Design review of a minibinder against a Chloroflexus SbsA Ig-like domain

A threonine in a target strand stood at the centre of this site, offering its backbone for strand pairing while the binder's tail lay against it. The target was the SbsA Ig-like domain-containing protein from Chloroflexus, possibly a single domain of it. Every structure and every verdict on binding here came from prediction, not measurement.

Target sequence: MNVKALQRGFWLSFWSVVIYMIVRGALIPARLRHPRITSLSGIEPMYAMLSWGYGPGSRPVNVIFDVQFAGGAQGSVTVDGEALEAEVPLIGKAQPGESYTITATLVYRQLGRAFTRQMQVSAQIE

Starting binder, 92 residues: GIAIYKWLYKNENGEEVVKIRVRDSRGNEVIAVRITSSGGVRIPPLANDERLRKKADRRLRERIERIARDRELSLRERADRIIEELARVLMQ

The predicted pose of the binder on its target:
Amino acid sequence: MNVKALQRGFWLSFWSVVIYMIVRGALIPARLRHPRITSLSGIEPMYAMLSWGYGPGSRPVNVIFDVQFAGGAQGSVTVDGEALEAEVPLIGKAQPGESYTITATLVYRQLGRAFTRQMQVSAQIE
Amino acid sequence: GIAIYKWLYKNENGEEVVKIRVRDSRGNEVIAVRITSSGGVRIPPLANDERLRKKADRRLRERIERIARDRELSLRERADRIIEELARVLMQ
Repeated sequence: MNVKALQRGFWLSFWSVVIYMIVRGALIPARLRHPRITSLSGIEPMYAMLSWGYGPGSRPVNVIFDVQFAGGAQGSVTVDGEALEAEVPLIGKAQPGESYTITATLVYRQLGRAFTRQMQVSAQIE
Repeated sequence: GIAIYKWLYKNENGEEVVKIRVRDSRGNEVIAVRITSSGGVRIPPLANDERLRKKADRRLRERIERIARDRELSLRERADRIIEELARVLMQ
């Protein structure tokens, strides 16, 4: 039995697993962190200032935000994955302190594949 | 960063209309698309950003017009497809 050939086999297998785990971790689709509406401004149209961050992983190529206020105001914006804030023009008018729902569709491209993830957050303007 | 905005309203005849606006990082409007439920489409001439104007070439205009006229899709679906196409070309 060749001990050196067995050692090389185990070493190659070990590093293959390590490389696989690193690549797998780098491909985690980053989720939004604390998406929220921070303020309302303007009159026609009213704008909702939307702010967020990203968790660990690869950022999306772009994000589609749909904002819905309890009173009926709504808006949509699509931003690139480098943005951390956006103005969302609203159809209708929202009141300070009104409850809202943000639906985010995160669009990814990894290893030539395109896919999406959706998340939803409800809150009130603080 | 580039942002793409969607705005839904009704025109004088009660027909649903979607405006799609693209702004560059300076806030300048670089592309505007107006589509109607009947299949109408308007894409005004662009004025200012030569680099984004180059990305928004004639083939992109033609694809947007084709999507806007696709009667098998709802107005919302047409708008979403147009926004997806704009994001694909302008954001990556």

That threonine, target T78, paired with the backbone of I4 in the binder's first strand. Nearby, the backbone of binder I2 hydrogen-bonded to target D80. Binder Y5 rested on target V77 and P89, binder K6 on target S76, and binder W7 on target P45 and P89. From the C-terminal loop, binder M91 lay against target N62, T78, V79 and D80. Each mutant of the binder was made from, and compared with, the incumbent, the best design so far.

M91V was predicted to be severely damaging. The methionine had spanned target N62 and T78 through D80, and with valine no reliable binding arrangement emerged. A short, branched side chain probably could not cover that patch.

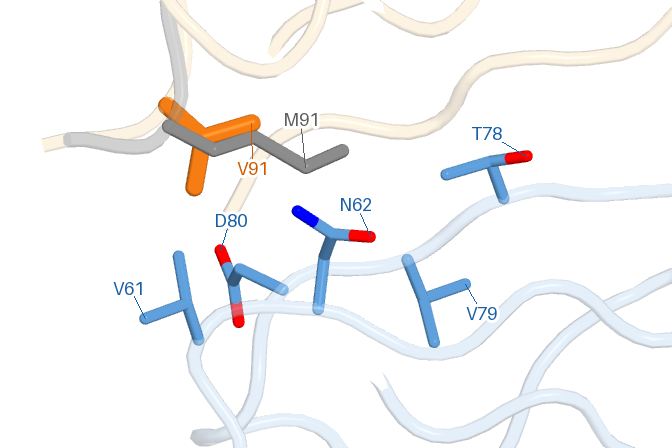
M91V laid onto the earlier pose, with the old side chain gray, the new one orange, and target V61, N62, T78, V79 and D80 blue. Each close-up shows one of several predicted models, with close polar atoms joined by dashes; the text counts only contacts that most of the models share.

With I4P, M91I and Q92S together, computed binding went far down, and the binder could not be placed with confidence. Proline lacks the amide hydrogen used in strand pairing, so it may have broken the link to target T78, while isoleucine reshaped position 91. Binder Q92 had only grazed target V61. The effects could not be separated.

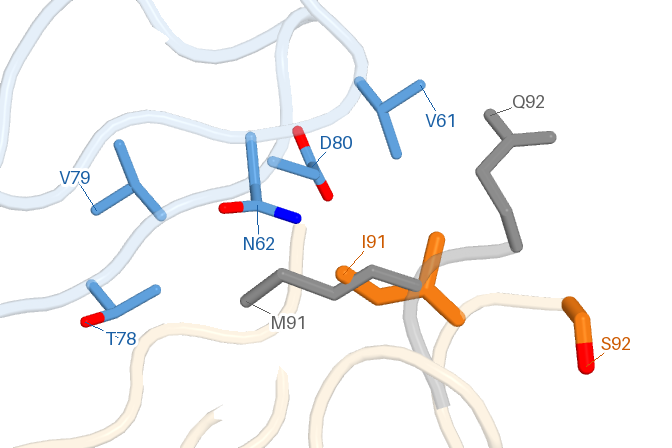
M91I and Q92S laid onto the earlier pose, near target V61, N62 and T78 through D80.

I2H was predicted to be neutral, and the starting design stayed the incumbent. Histidine kept this loop residue's hydrogen bond to target D80, plausibly because the bond came from the binder's backbone.

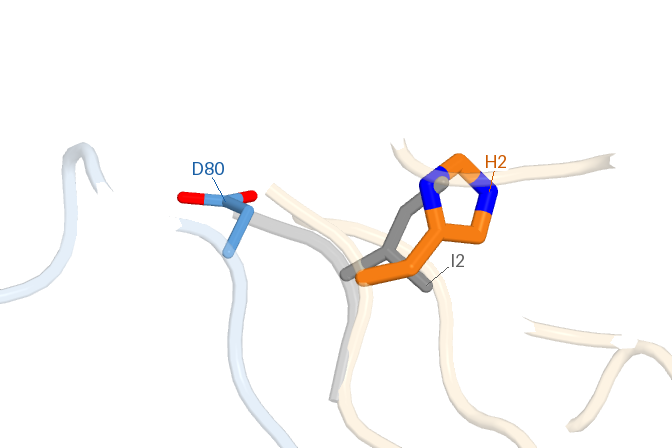
I2H beside target D80.

I20V, in the second strand, was predicted to be tolerated but was not kept. Neither side chain made lasting contact with the target, and the fold apparently absorbed the loss of a methyl group.

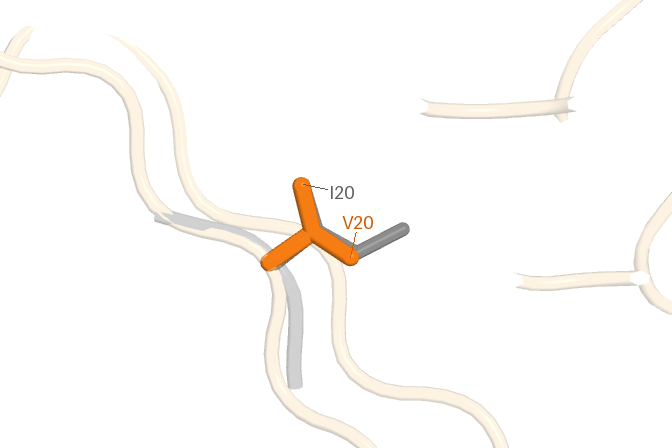
I20V, with no target residue close enough to draw.

The combination of A3G, Y5F and R23G was predicted to weaken binding greatly, leaving no dependable model of the complex. Binder A3 had brushed target V77 through V79, Y5 had covered target V77 and P89, and R23 had just reached target Y47. The glycines may have loosened the binder's strands, though the lost tyrosine hydroxyl could also have mattered.

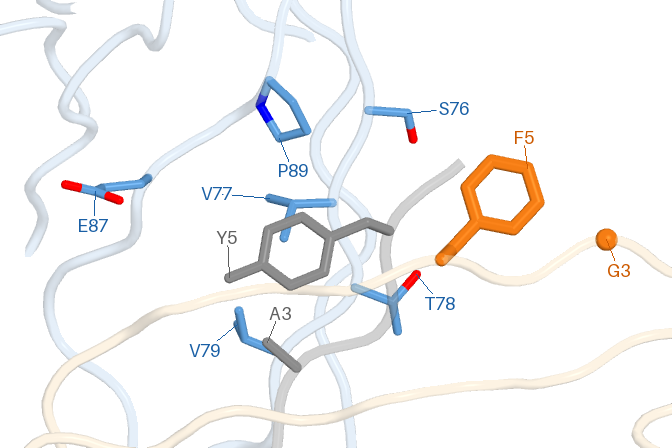
Y5F and A3G near target S76 through V79, E87 and P89.

A3L alone was predicted to be deleterious, and the binder's placement became uncertain. Alanine's light touch on target V77, T78 and V79 did not seem to mean spare room, and leucine may have pushed the paired strands apart.

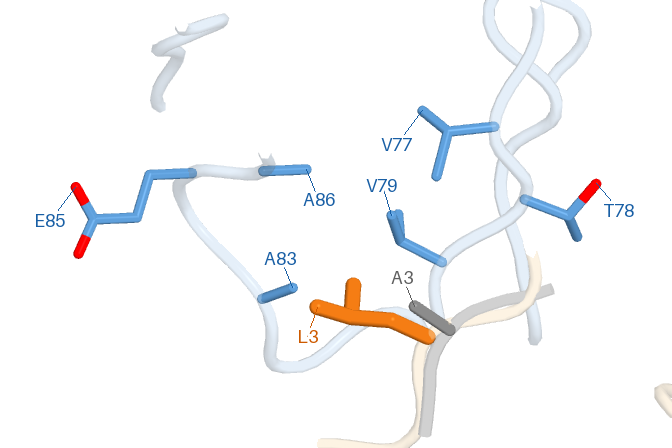
A3L near target V77, T78, V79, A83, E85 and A86.

I83S, in the third helix, left computed binding about level and was not retained. Serine gave up isoleucine's glancing contact with target T78, which suggested that the contact contributed little in this design.

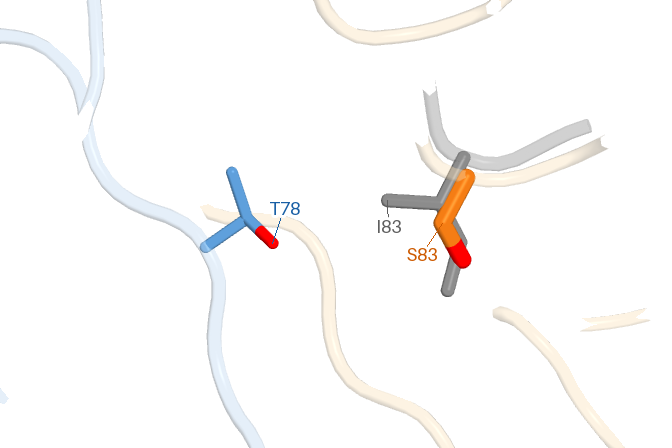
I83S beside target T78.

L8I, Y9E and N13R together were predicted to be beneficial, and this mutant became the incumbent. In the first strand, L8 had only skimmed target I91, whereas I8 settled against it. Isoleucine suits both a strand and a hydrophobic neighbour, so it offered a plausible explanation. Binder positions 9 and 13 had no persistent target contact before or after, but their share could not be excluded.

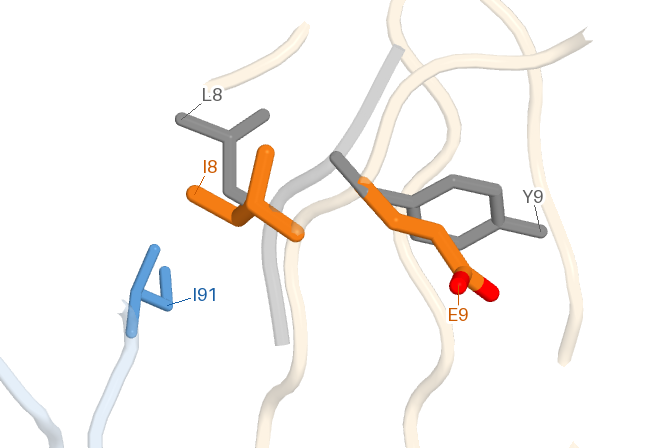
L8I and Y9E with target I91.

Computed binding fell sharply with I2Q, I4E and M91L, and no convincing complex formed. The original residues had supplied the backbone bonds to target D80 and T78 and the packing around target N62. Since position 2 had accepted histidine, the new charge at 4 and the branched leucine at 91 were the likelier causes.

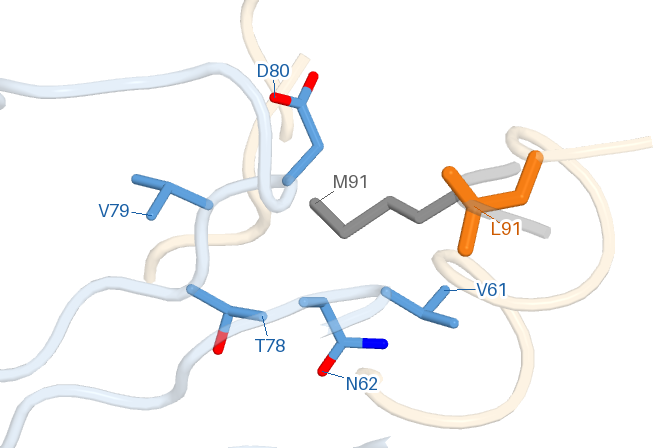
M91L laid onto the earlier pose, near target V61, N62 and T78 through D80.

A mutant carrying I4V, I8R and M91R was predicted to be highly deleterious, with no trustworthy docking. Valine could in principle have kept the backbone bond to target T78. The arginines, however, put charge where nonpolar side chains had met target I91 and the patch around target V79, and either might have been costly.

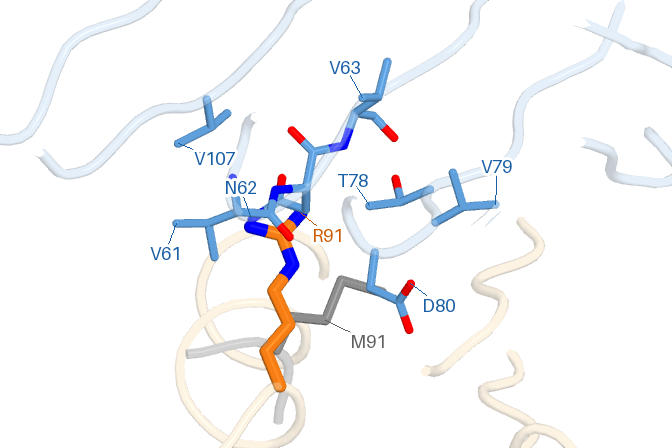
M91R laid onto the earlier pose, near target V61 through V63, T78 through D80 and V107.

A32R, in the third strand, was predicted to be neutral. Neither residue held a contact with the target, although binder R23 gained a salt bridge to target E87. The new ion pair brought no evident net advantage, and the incumbent stood.

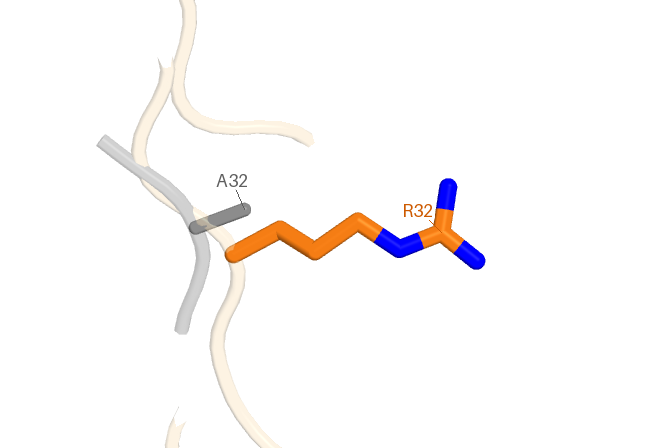
A32R, with no target residue near enough to show.

I2M, A3S and Y5I were jointly predicted to be very damaging, and the binding mode was left unresolved. The replaced residues had lined target V77 through D80, with binder Y5 also lying on target E87 and P89. Losing that broad aromatic ring was a plausible cause, as was a polar serine at position 3.

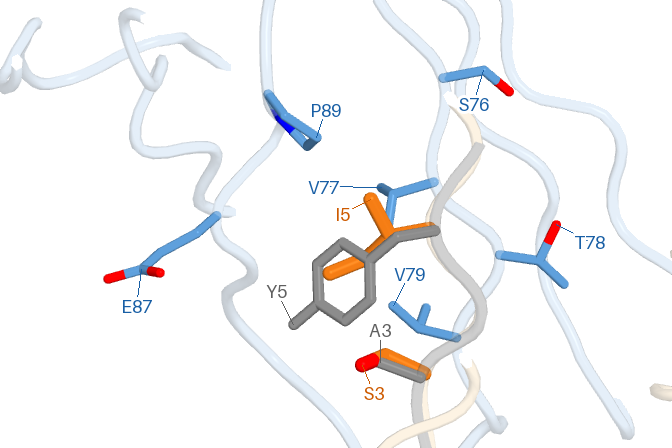
Y5I and A3S near target S76 through V79, E87 and P89.

A3D sent computed binding steeply down, with no credible placement of the binder. Aspartate would have brought a charge to where alanine had brushed target V77, T78 and V79, and it is also a poor strand former. Together with A3L, this suggested a need for a small, uncharged residue.

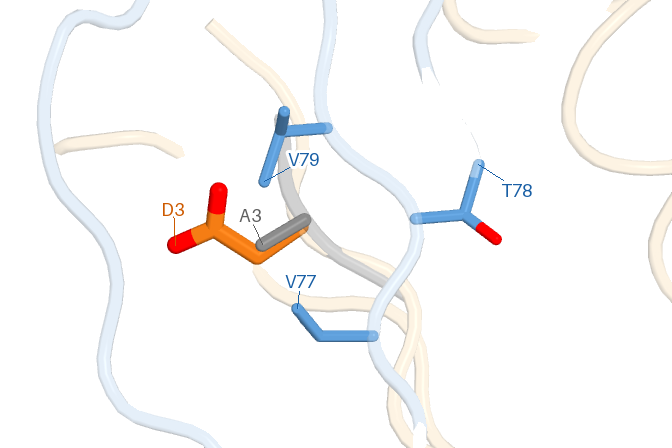
A3D laid onto the earlier pose, beside target V77, T78 and V79.

W7F, K10P and L90F were predicted to strengthen binding greatly, and all three passed into the new incumbent. Binder W7 had by then rested only on target P89, while F7 reached target P45, P89 and I91. The smaller ring perhaps fitted this nonpolar patch better, although indirect effects of P10 and F90, neither in steady contact with the target, remained possible. Elsewhere, binder Y5 gained packing on target Y47 and a hydrogen bond to target E87, and binder K6 paired with the backbone of target S76. Binder I2 lost its bonds to target D80, and binder I8 left target I91.

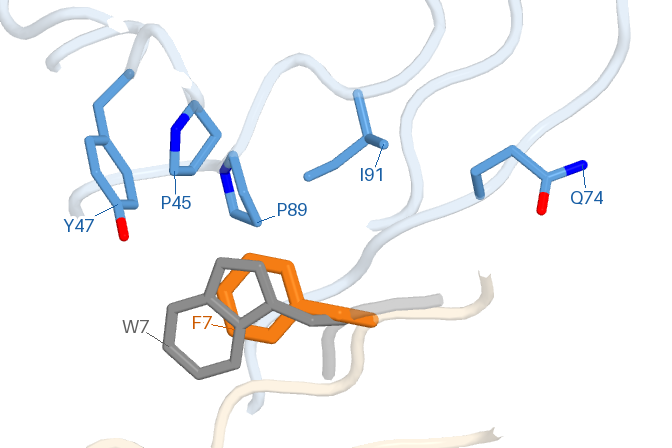
W7F among target P45, Y47, Q74, P89 and I91.

F7W, I8F and M91E were predicted to weaken binding drastically, and no reliable complex remained. This mutant restored the larger ring by target P45 and P89, enlarged a residue that had come to pair with and lean on target Q74, and put an acid near target D80. Charge repulsion was a reasonable suspect, but it was not isolated.

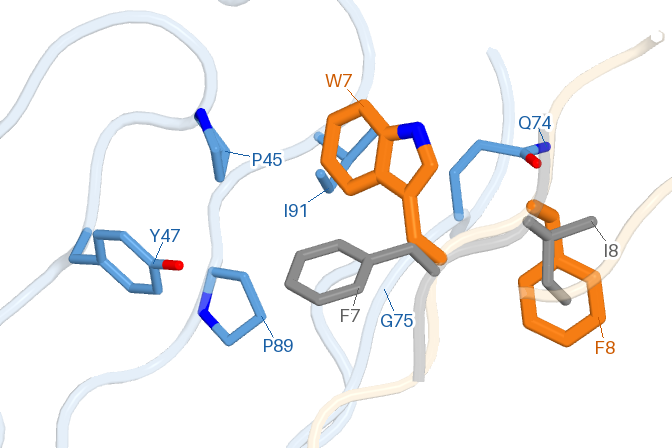
F7W and I8F laid onto the earlier pose, near target P45, Y47, Q74, G75, P89 and I91.

K6Y was predicted to be advantageous and was carried forward. Tyrosine still lay against target S76, though without lysine's backbone bond. Binder I2 regained its bonds to target D80 and binder I4 added packing on target T78, while Y5 lost target Y47 and its bond to E87, and F7 lost target I91. Tyrosine favors strands and may have reseated this one, but the exchange of contacts did not clearly explain the gain.

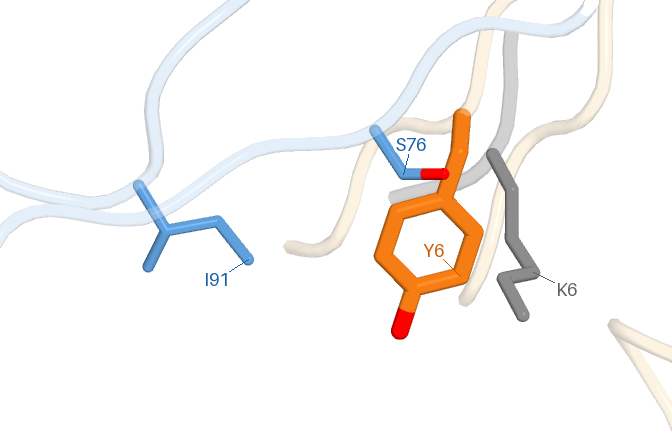
K6Y with target S76 and I91.

With I20F, computed binding dropped a long way and the binder's position became doubtful. I20 had made no lasting target contact, so the interface offered no explanation. Since valine had been tolerated, the bulky ring may have disturbed the binder's own fold.

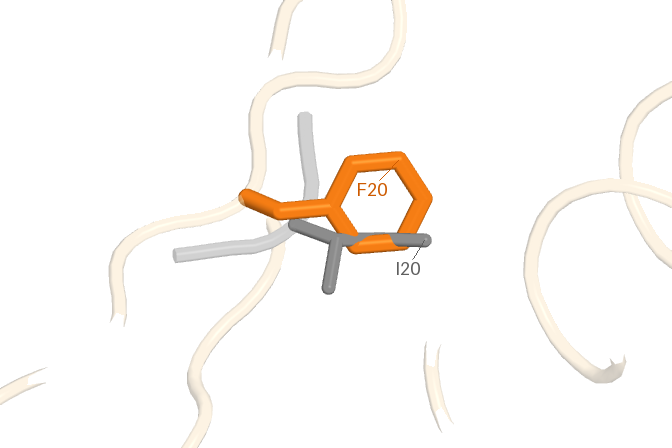
I20F, with no target residue within drawing range.

The best design was the K6Y mutant, which also carried W7F, L8I, Y9E, K10P, N13R and L90F. It was predicted to bind far better than the start, through a confidently modelled interface.

Final sequence: GIAIYYFIEPNERGEEVVKIRVRDSRGNEVIAVRITSSGGVRIPPLANDERLRKKADRRLRERIERIARDRELSLRERADRIIEELARVFMQ

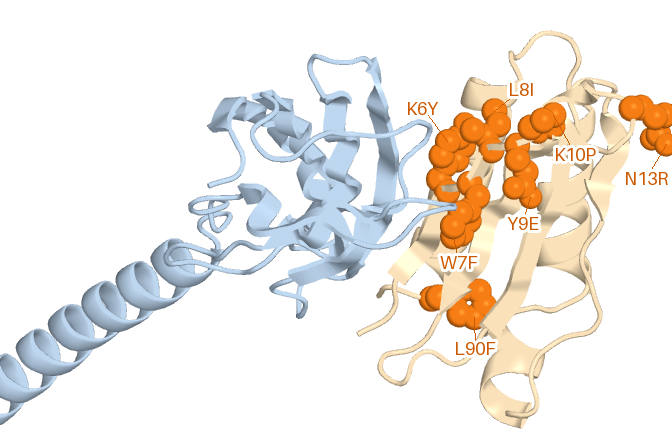
The whole final complex, with the target pale blue, the binder pale orange and side chains that differ from the start as orange spheres.

Overall, the predictions favored a binder strand paired with the target's, held by backbone bonds from binder I2 to target D80 and from binder I4 to target T78. Along it they favored aromatic and nonpolar side chains: Y5 on target V77 and P89, Y6 on target S76, F7 on target P45 and P89, and I8 on target I91. Of these, only Y6 was tested alone. Binder M91 covered target N62 and T78 through D80, and every mutant replacing it fared far worse, although only valine was tried singly. Binder R76 formed a salt bridge with target D66, whose value went untested, and binder I83 leaned on target T78, though serine had earlier been tolerated there. The predictions favored keeping methionine at 91 and alanine at 3, and avoiding bulk at 20. More tentatively, they argued against proline or glycine in the paired stretch and against charge at binder positions 4, 8 and 91.